# Binding notes: a hexosyltransferase site from Spiruromorpha

An aspartate at the rim of a largely greasy surface is the most distinctive residue of this site. Near it run a target strand rich in leucine, isoleucine and phenylalanine, and helices that add more oily side chains. The target is a hexosyltransferase from Spiruromorpha, and the sequence shown may be only one domain of it. The binder is a 70-residue minibinder. The structures and the outcomes described here were all computed, by predicting each complex and judging its interface, and none were measured.

Target sequence: MGSQPFSRGVALSRGAEILGSDALLFFIDVDILFTCDTLDRVIRNTVRGAQVYFPIVFSEYSPETWSDSDRLLSDAFHYGRKRGYFRHFGFGLVSIYKSDLDLIGGMNLSIQGWGMEDVDFFEKCVHSPLRIMRAPDPGLVHVYHTMHCAESLPEKQYAMCIGSKAASLASLDSLVDQLPVYS

Starting design: MSYYFFFIFPFPKGNREDIEELQKLLRKLRKAKYNGDEDEFEKIIEKLEKLAKKVAPRSSSNRLYIIIAV

Backbone model:
Amino acid sequence: MGSQPFSRGVALSRGAEILGSDALLFFIDVDILFTCDTLDRVIRNTVRGAQVYFPIVFSEYSPETWSDSDRLLSDAFHYGRKRGYFRHFGFGLVSIYKSDLDLIGGMNLSIQGWGMEDVDFFEKCVHSPLRIMRAPDPGLVHVYHTMHCAESLPEKQYAMCIGSKAASLASLDSLVDQLPVYS
Amino acid sequence: MSYYFFFIFPFPKGNREDIEELQKLLRKLRKAKYNGDEDEFEKIIEKLEKLAKKVAPRSSSNRLYIIIAV
């Protein structure tokens, strides 16, 4: 593990490997906040043999750009345009039955580094008989953290990483004040 | 501590308190991870493992499993 390349797909697959065919799986990262309501939607929107659920997470901007750094509501989230955005381009959060995961061939275990394993998996779902339920999930938040996009990443993954980093940095209000004046 | 791994956390049937405890531990884990506090990180990992054992299913049928990449 220490000298091996980093692989989110391998880690999640090893987690799923020991579970029985009846298991309902919900893949997330440590950076994800979730509510019991989200788990209820996971249960309702994932249908064995028929449907996978790809919730769209609310991704926080950098806290330095928040208009107000006061206390947030306890277990409810404020989805303001100045706090974050619904990340429509990420597919890393997904729920699927173990039996369906196996039938579509699992995750691509050869993808290493940052990104792409979620897109590859999403494409497998697209090419399967399963329906894809993809919608904003109001009980699901990605907590901001700084990102390091290693220059050693393959070109496509580096570009995806840079794009994700850029999207999380600032709100539209903050960006408007910083735009250079041309013409 | 710089490494990538996973947790399997069975969803407690109707037990909101266990979900709330999981979320408290994940908040602490995130803080330890990004502060580089390896001792606190390992302490929280142990607490997460204890919580997972407390709520672990006796079988895999009819259960939601939250698989968390760290």
């Amino acid at each position: 593990m220490g000298s091996q390349p980093f692989s989110r797909g391998v880690a999640l697959s090893r987690g799923a490997e020991i579970l029985g065919s009846d298991a309902l799986l919900f893949f997330i990262d440590v950076d994800i906040l979730f509510t019991c309501d989200t788990l209820d939607r996971v249960i309702r929107n994932t249908v064995r043999g028929a449907q996978v659920y790809f919730p769209i997470v609310f991704s926080e901007y950098s806290p330095e750009t928040w208009s107000d750094s006061d206390r947030l509501l306890s277990d409810a989230f404020h989805y303001g345009r100045k706090r974050g955005y619904f990340r429509h381009f990420g597919f890393g959060l997904v729920s699927i039955y173990k039996s369906d995961l196996d039938l579509i061939g699992g995750m691509n275990l050869s993808i290493q580094g940052w990104g792409m394993e979620d897109v590859d998996f999403f494409e497998k779902c697209v090419h399967s008989p399963l329906r894809i339920m993809r919608a904003p999930d109001p009980g699901l938040v990605h907590v901001y953290h700084t990102m390091h996009c290693a220059e050693s990443l393959p070109e496509k993954q580096y570009a995806m990483c840079i794009g994700s980093k850029a999207a999380s940095l600032a709100s539209l209000d903050s960006l408007v004040d910083q735009l250079p004046v041309y013409s | 501590m710089s490494y990538y791994f996973f947790f399997i956390f069975p969803f407690p049937k109707g037990n909101r308190e266990d979900i709330e405890e999981l979320q408290k531990l994940l908040r602490k884990l995130r803080k330890a991870k990004y502060n580089g506090d390896e001792d606190e990180f390992e302490k929280i990992i142990e607490k997460l493992e204890k919580l997972a054992k407390k709520v672990a299913p006796r079988s895999s049928s009819n259960r939601l499993y939250i698989i968390i990449a760290v």

## Layout of the site

The aspartate is Asp31 of the target, and the binder's Tyr34 made a hydrogen bond to it. Three parts of the starting design did most of the work. Its second strand, residues 63 to 69, paired backbone to backbone with the target strand from Leu24 to Val30. Its first helix lay over the target's Val30, Phe34, Cys36 and Leu39. Its first strand covered the target helix around Ala11, Arg14 and Gly15. Each variant below was built on the running best, which at first was the starting design itself.

## Strand 2 over Ile28 and Phe34

The first variant was F6M/I66D/V70I. This set of mutations in the binder was expected to lower affinity for the target, and by a wide margin, so the starting design stayed the running best. Phe6 had covered the target's Ala11, Arg14 and Gly15, Ile66 had sat among Ile28, Phe34 and Leu39, and Val70 had met Val30. With the changes, the prediction no longer placed the binder reliably, so there were no new contacts to read. A likely contributor was Asp66, a negative charge put where an oily side chain had been surrounded by oily neighbours.

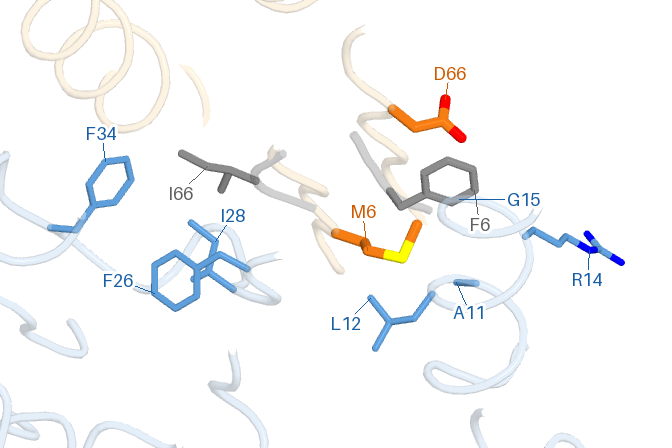
Close-up of F6M and I66D near the target's Ala11, Arg14, Gly15, Ile28 and Phe34, with the old side chains in gray, the new ones in orange and the target's residues in blue. Each close-up shows one of several predicted models, with close polar atoms joined by dashes; the text counts only contacts that most of the models share.

The next variant was R63E/I66V. In terms of binding the target, it presumably made the binder on par with the running best, and it was not carried forward. Residue 63, at the start of strand 2, kept its backbone hydrogen bond with the target's Leu24 despite the reversed charge. Val66 still rested on Ile28 and now met Phe26, but it gave up Phe34 and Leu39. Valine is smaller than isoleucine yet just as oily, which may be why the trade cost so little.

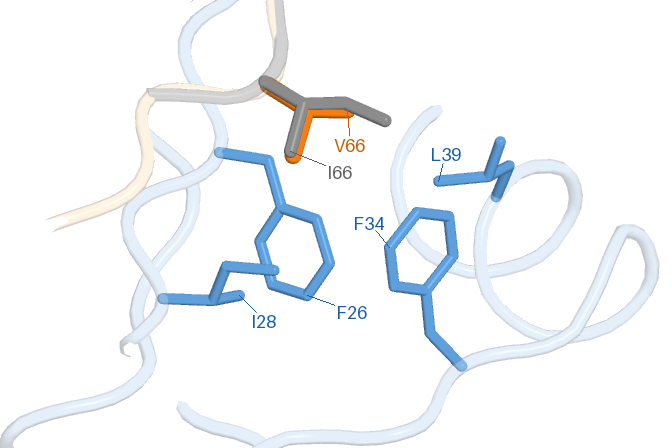
Close-up of I66V near the target's Phe26, Ile28, Phe34 and Leu39.

K33V/R63W/I66A followed. Once these mutations were made, the binder was predicted to grip the target more loosely than the running best did, so the starting design was kept. Lys33, on helix 1, had only grazed Val30, and Val33 had no lasting contact. Trp63 preserved the backbone bond with Leu24. Ala66 was left with faint contacts to Phe26 and Ile28, probably because its side chain is too small to fill the space isoleucine had occupied. Tyr34, itself unchanged, also lost its hold on Asp31 and His145, so the loss cannot be pinned on one mutation.

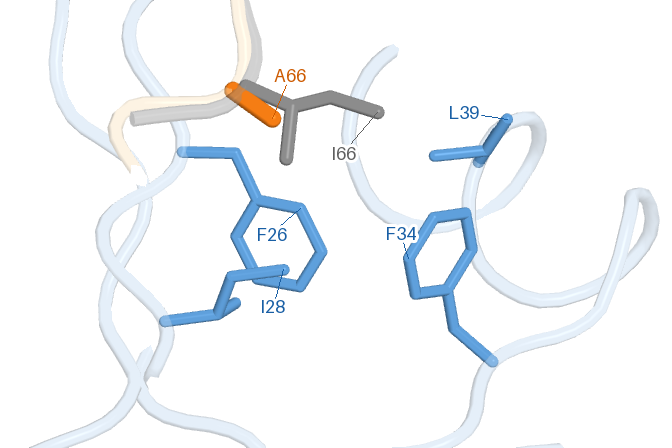
Close-up of I66A near the target's Phe26, Ile28, Phe34 and Leu39.

## Strand 1, the loop after it and Asp31

The variant I8V/G14I changed strand 1 and the loop leading into helix 1. Were the binder to take on I8V/G14I, the predicted result would be an improvement in binding, and this variant became the running best. Ile8 had touched the target's Gly15, Ile18 and Leu19, whereas Val8 held nothing steadily. Gly14 had made no lasting contact, but Ile14 settled against Leu39. That new oily contact may account for the gain, though the two mutations were not separated. Tyr4 also reached Arg14 and Gly15, while Gln23 lost its hydrogen bond to the backbone of Phe34.

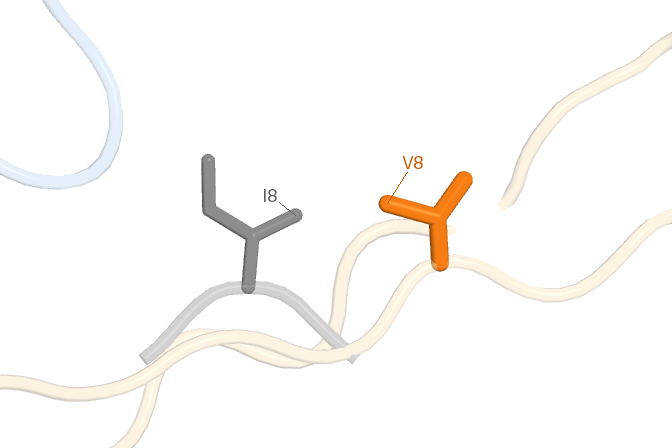
Close-up of I8V, with the old binder laid onto the new pose and no target residue close enough to be drawn.

Y4L/Y34Q/I66Y was then tried on that new best. These mutations in the binder were expected to lower affinity for the target severely, and none was kept. Leu4 still covered Ala11 and Arg14 but exchanged Gly15 for Val10. Gln34 merely brushed His145, and the hydrogen bond to Asp31 was gone. Tyr66 left Ile28, Phe34 and Leu39 and took up contacts with Leu19 and Ala23, plus backbone bonds with Leu24 and Phe26. Those had been Tyr65's partners, which suggests that strand 2 had slipped along the target strand as the whole binder moved. Which mutation set this off is unknown.

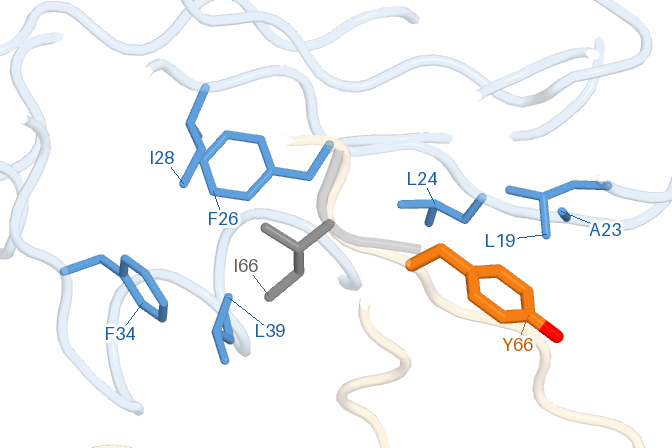
Close-up of I66Y near the target's Leu19, Ala23, Leu24, Phe26, Ile28, Phe34 and Leu39.

## Helix 1 at Phe34 and Cys36

I19M/Q23M altered two helix 1 residues that face the target. In terms of binding the target, it presumably made the binder far inferior to the running best, which stayed unchanged. Ile19 had fitted against Phe34, Cys36 and Leu39, but Met19 made only light contact with the last two. Met23 stayed on Phe34 and lost Leu33. Methionine is oily but long and flexible, so it may have filled this patch less firmly. Tyr4 also came away from Arg14 and Gly15, a change well outside the mutated helix.

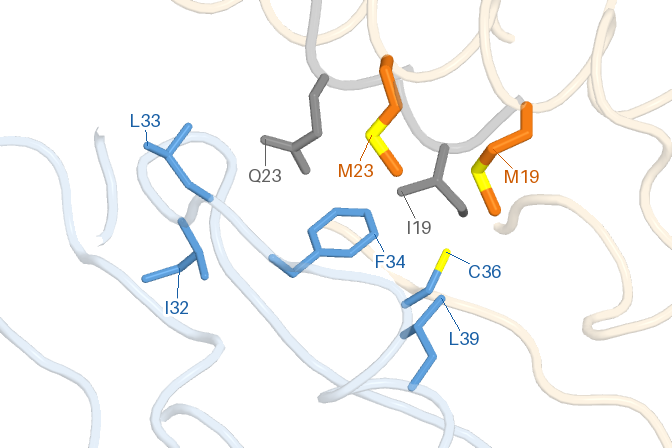
Close-up of I19M and Q23M near the target's Leu33, Phe34, Cys36 and Leu39.

## Strand 2 beside Leu24 and Leu39

The variant L64Q/I68Y changed two strand 2 residues. Once it was made, the binder was predicted to grip the target much more loosely than the running best did, and the mutations were dropped. Leu64 had been wedged against Leu24 and Leu39. Gln64 only skimmed Leu19 and Leu24, a plausible penalty for putting a polar side chain beside leucines. Ile68 had covered Ile28, Asp29 and Val30, while Tyr68 touched its surroundings weakly. The binder also shifted on the target, and the two effects cannot be told apart.

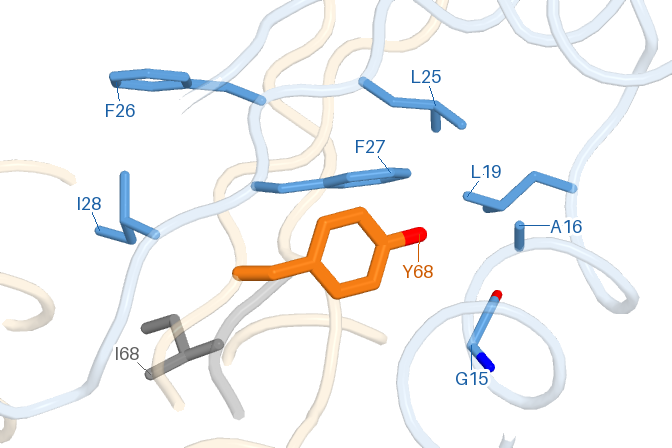
Close-up of I68Y near the target's Gly15, Leu19, Leu25, Phe26, Phe27 and Ile28.

L64N/Y65F came next. Were the binder to take on these mutations, the predicted result would be a heavy loss of binding, so the running best stood. Asn64 had little more than a weak touch on Leu24, and the contact with Leu39 was gone; asparagine is both shorter and more polar than leucine. Phe65 met Leu24 and Phe26, but the backbone bonds Tyr65 had made with those two residues disappeared as the binder shifted. Because losing a side-chain hydroxyl does not by itself remove a backbone bond, the shift matters here, and its cause is not clear.

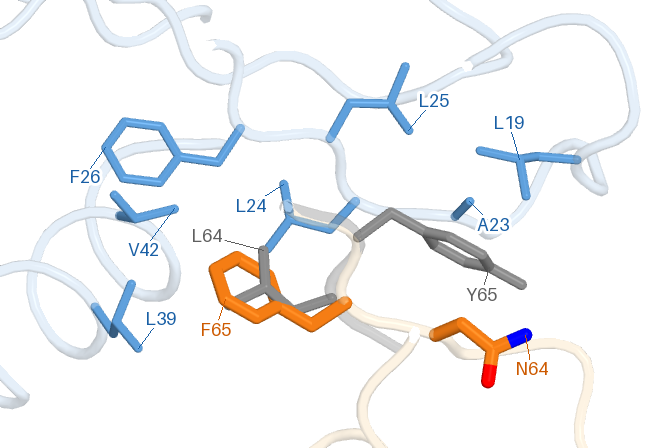
Close-up of L64N and Y65F near the target's Leu19, Ala23, Leu24, Phe26 and Leu39.

K33L/L64M was the next variant. The pair in the binder was expected to lower affinity for the target by a large amount, and it was not carried forward. Lys33 had touched Val30 only lightly, and Leu33 found no lasting partner. Met64 stayed on Leu24 but swapped Leu39 for Ile43. Methionine's length and flexibility may have suited this spot poorly even though it is oily, but the contacts do not fully explain so large a drop.

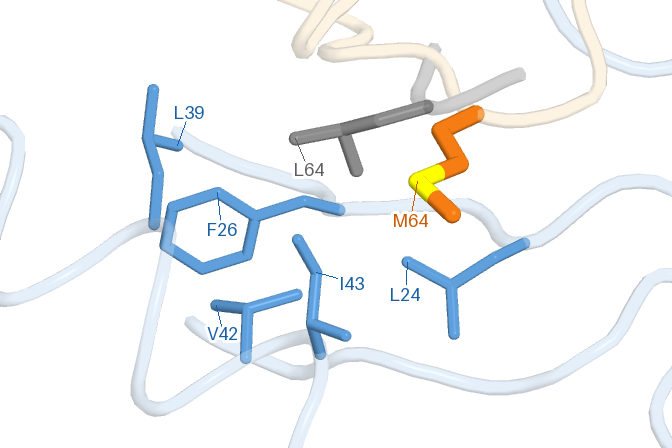
Close-up of L64M near the target's Leu24, Leu39, Val42 and Ile43.

## Val30 and the edge of the target strand

L29V/R63E paired a helix 1 mutation with one at the start of strand 2. In terms of binding the target, it presumably made the binder inferior to the running best, which was retained. Val29 still rested on Val30, as Leu29 had, and Glu63 kept the backbone bond with Leu24. The binder moved, and Phe11 lost Leu24 and Ile43. The direct contacts of the two mutated residues do not explain the result.

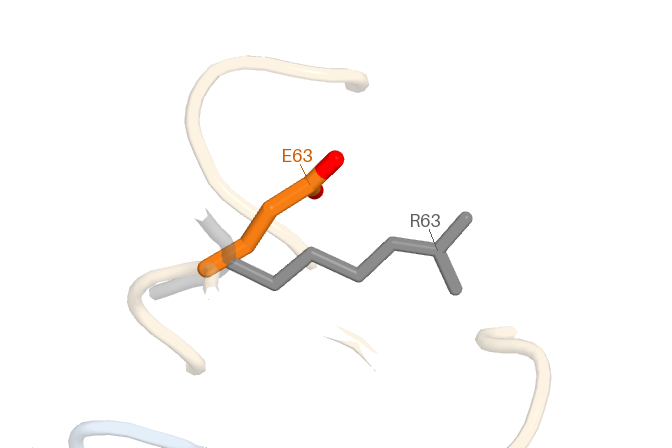
Close-up of R63E, with no target residue close enough to be drawn.

S2L/I67M followed. Once it was made, the binder was predicted to grip the target about as tightly as the running best did, and it was set aside. Leu2 kept Ala11 and added Phe6. Met67, in the middle of strand 2, held on to Gly15 and Phe27 but gave up Leu12 and Ala16. Its backbone bonds with Phe26 and Ile28 survived, which may be why the swap of one oily side chain for another was tolerated.

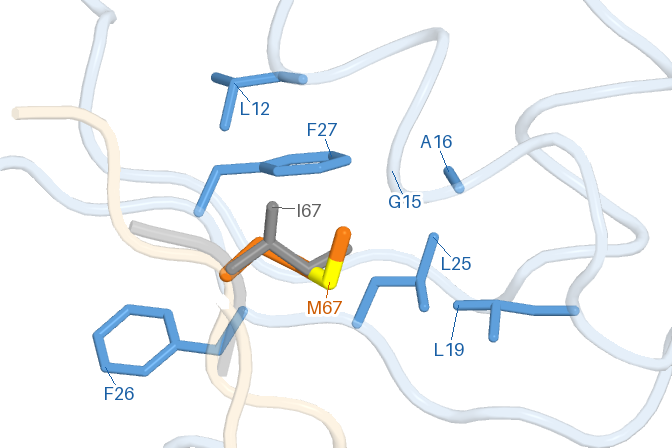
Close-up of I67M near the target's Leu12, Gly15, Ala16, Phe26 and Phe27.

M1F/R63N/A69K was tried on the same running best. Were the binder to take on these mutations, the predicted result would be no real change in binding, and they were not adopted. Phe1 had no steady partner, and Asn63 preserved the backbone bond with Leu24. Lys69, near the end of strand 2, left Leu12 but kept its backbone bonds with Ile28 and Val30. It also lay against Asp29, where opposite charges may have made up for the lost oily contact. The binder shifted and Tyr4 lost Arg14 and Gly15, with no overall penalty predicted.

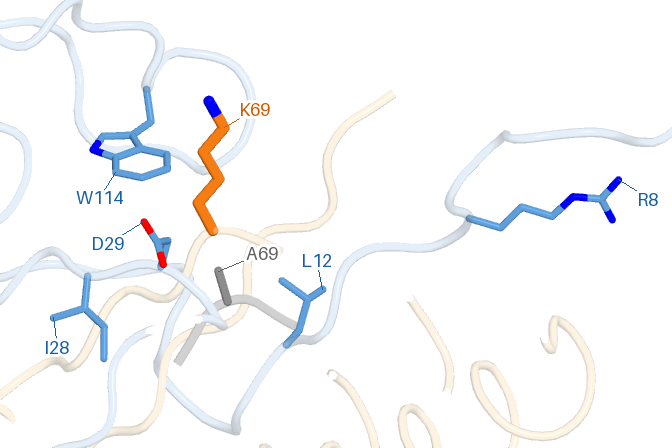
Close-up of A69K near the target's Arg8, Leu12, Ile28 and Asp29.

## Cys36 and the middle of strand 2

R16K/N35S changed both ends of helix 1. In the binder, it was expected to leave affinity for the target intact, and the running best did not change. Lys16 met Cys36 just as Arg16 had, and both carry a positive charge. Residue 35 had no steady contact with the target before or after.

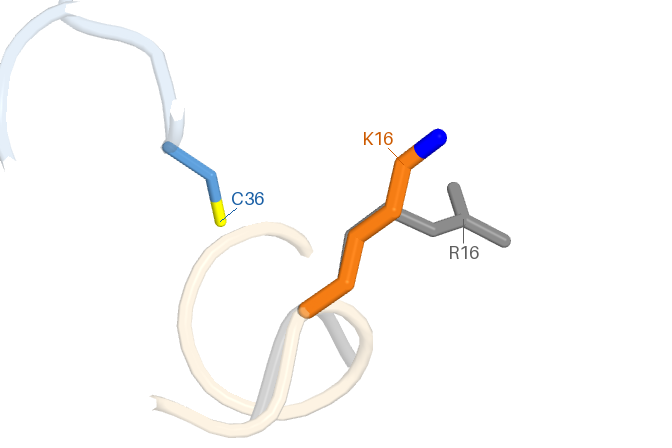
Close-up of R16K near the target's Cys36.

The variant I67P/I68K/A69L changed three neighbouring residues of strand 2. In terms of binding the target, it presumably made the binder vastly inferior to the running best, so all three were discarded. These positions had supplied backbone bonds to Phe26, Ile28 and Val30 and oily cover from Leu12 to Val30. The predicted complex lost its definition, leaving no dependable contacts to compare. Proline fits badly into a paired strand, which makes Pro67 a likely contributor, though Lys68 and Leu69 came with it.

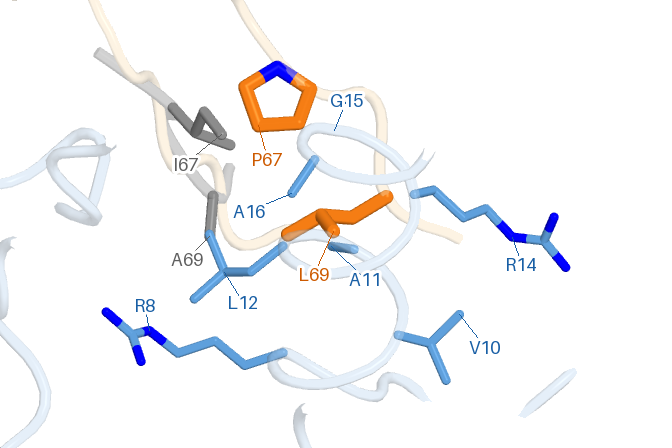
Close-up of I67P and A69L, with the variant laid onto the earlier design's pose, near the target's Arg8, Ala11, Leu12, Gly15 and Ala16.

## Cys36, Val30 and the ends of strand 2

I19V/R63L/V70L touched helix 1 and both ends of strand 2. Once it was made, the binder was predicted to grip the target more tightly than the running best did, and it became the new running best. Val19 kept Cys36 but let go of Phe34 and Leu39. Leu63 held the same backbone bond with Leu24. Val70 had only lightly touched Phe6 and Val30, while Leu70 settled firmly on Val30. The larger oily side chain at position 70 may have helped, but the three mutations were never tested apart.

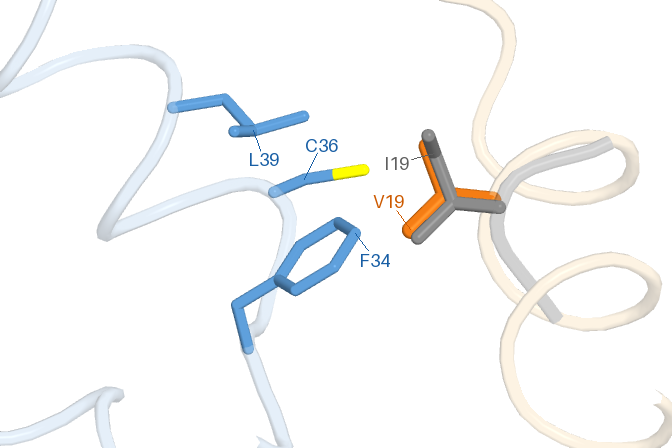
Close-up of I19V near the target's Phe34, Cys36 and Leu39.

Y3F/L63Y/L70A was built on that design. Were the binder to take on these mutations, the predicted result would be a large loss of binding, and the running best was kept. Tyr3 had rested on Met1 and Phe6, whereas Phe3 had just a slight contact with Ala11. Tyr63 kept the backbone bond with Leu24. Ala70 fell back to a weak touch on Phe6 and Val30, probably because it is too short to cover the valine. The shares of the three mutations remain unknown.

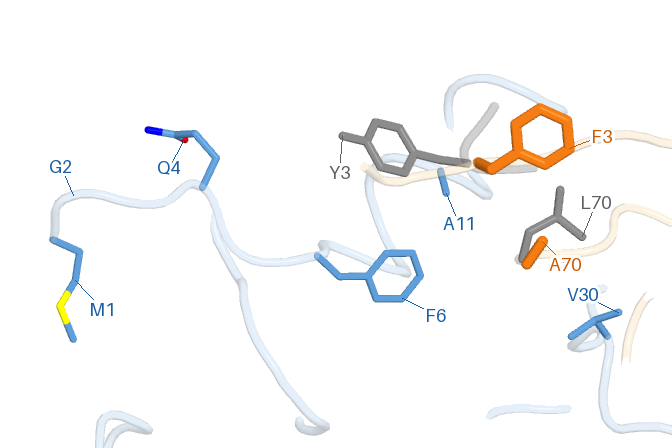
Close-up of Y3F and L70A near the target's Met1, Phe6, Ala11 and Val30.

F11H/Q23Y/Y34E was tried on the same design. These mutations in the binder were expected to lower affinity for the target greatly, and they were rejected. His11 kept Ile43 but lost Leu24. Tyr23 stayed on Leu33 and traded Phe34 for Phe77. Glu34 lost the hydrogen bond to Asp31 and barely met His145; two negative charges so close together would be expected to repel. That is a reasonable partial explanation, not proof that position 34 was decisive.

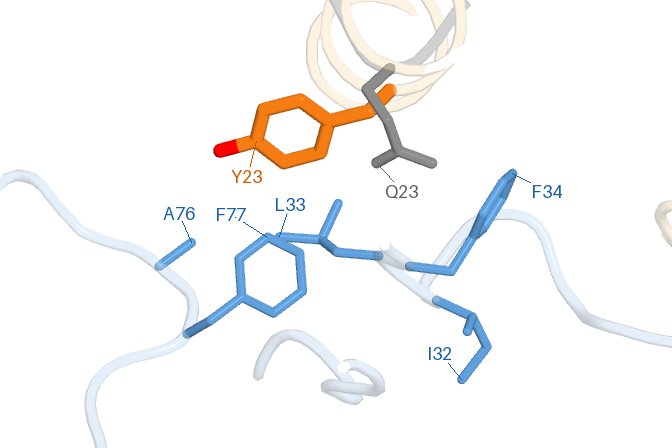
Close-up of Q23Y near the target's Leu33, Phe34, Ala76 and Phe77.

The overall best was therefore the starting design with I8V/G14I/I19V/R63L/V70L, predicted to bind far better than the start.

Final design: MSYYFFFVFPFPKINREDVEELQKLLRKLRKAKYNGDEDEFEKIIEKLEKLAKKVAPRSSSNLLYIIIAL

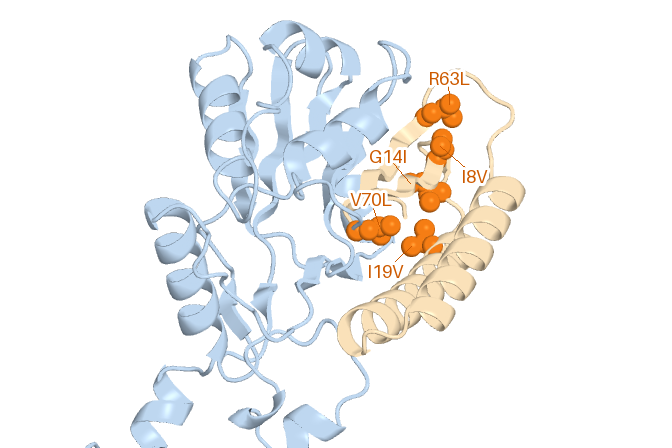
The whole final complex, with the target in pale blue, the binder in pale orange and the side chains that differ from the start as orange spheres.

## What this target wants from a binder

The predictions favored a binder whose second strand pairs with the target strand from Leu24 to Val30 and keeps oily side chains on both sides of that pairing. Position 66 did best as isoleucine or valine; alanine, aspartate and tyrosine all came with losses, though always alongside other mutations. Leucine was the safest choice at position 64, since glutamine, asparagine and methionine each lost Leu39 and each appeared in a much weaker variant. Position 67 accepted methionine but is a poor place for proline. Position 69 accepted lysine, whereas position 63 took several side chains as long as its backbone bond remained.

On helix 1, a compact oily residue at position 19 and a positive charge at position 16 both suited Cys36. Tyrosine at position 34 is worth keeping for Asp31, because the variants with glutamine or glutamate there were much weaker, if never tested alone. At the edges, isoleucine at position 14 against Leu39 and leucine at position 70 against Val30 belonged to the favored design, although neither was isolated from its companions. The predictions advise against charged or polar side chains facing the leucines and Ile28, and against small ones where Ile28 or Val30 needs cover.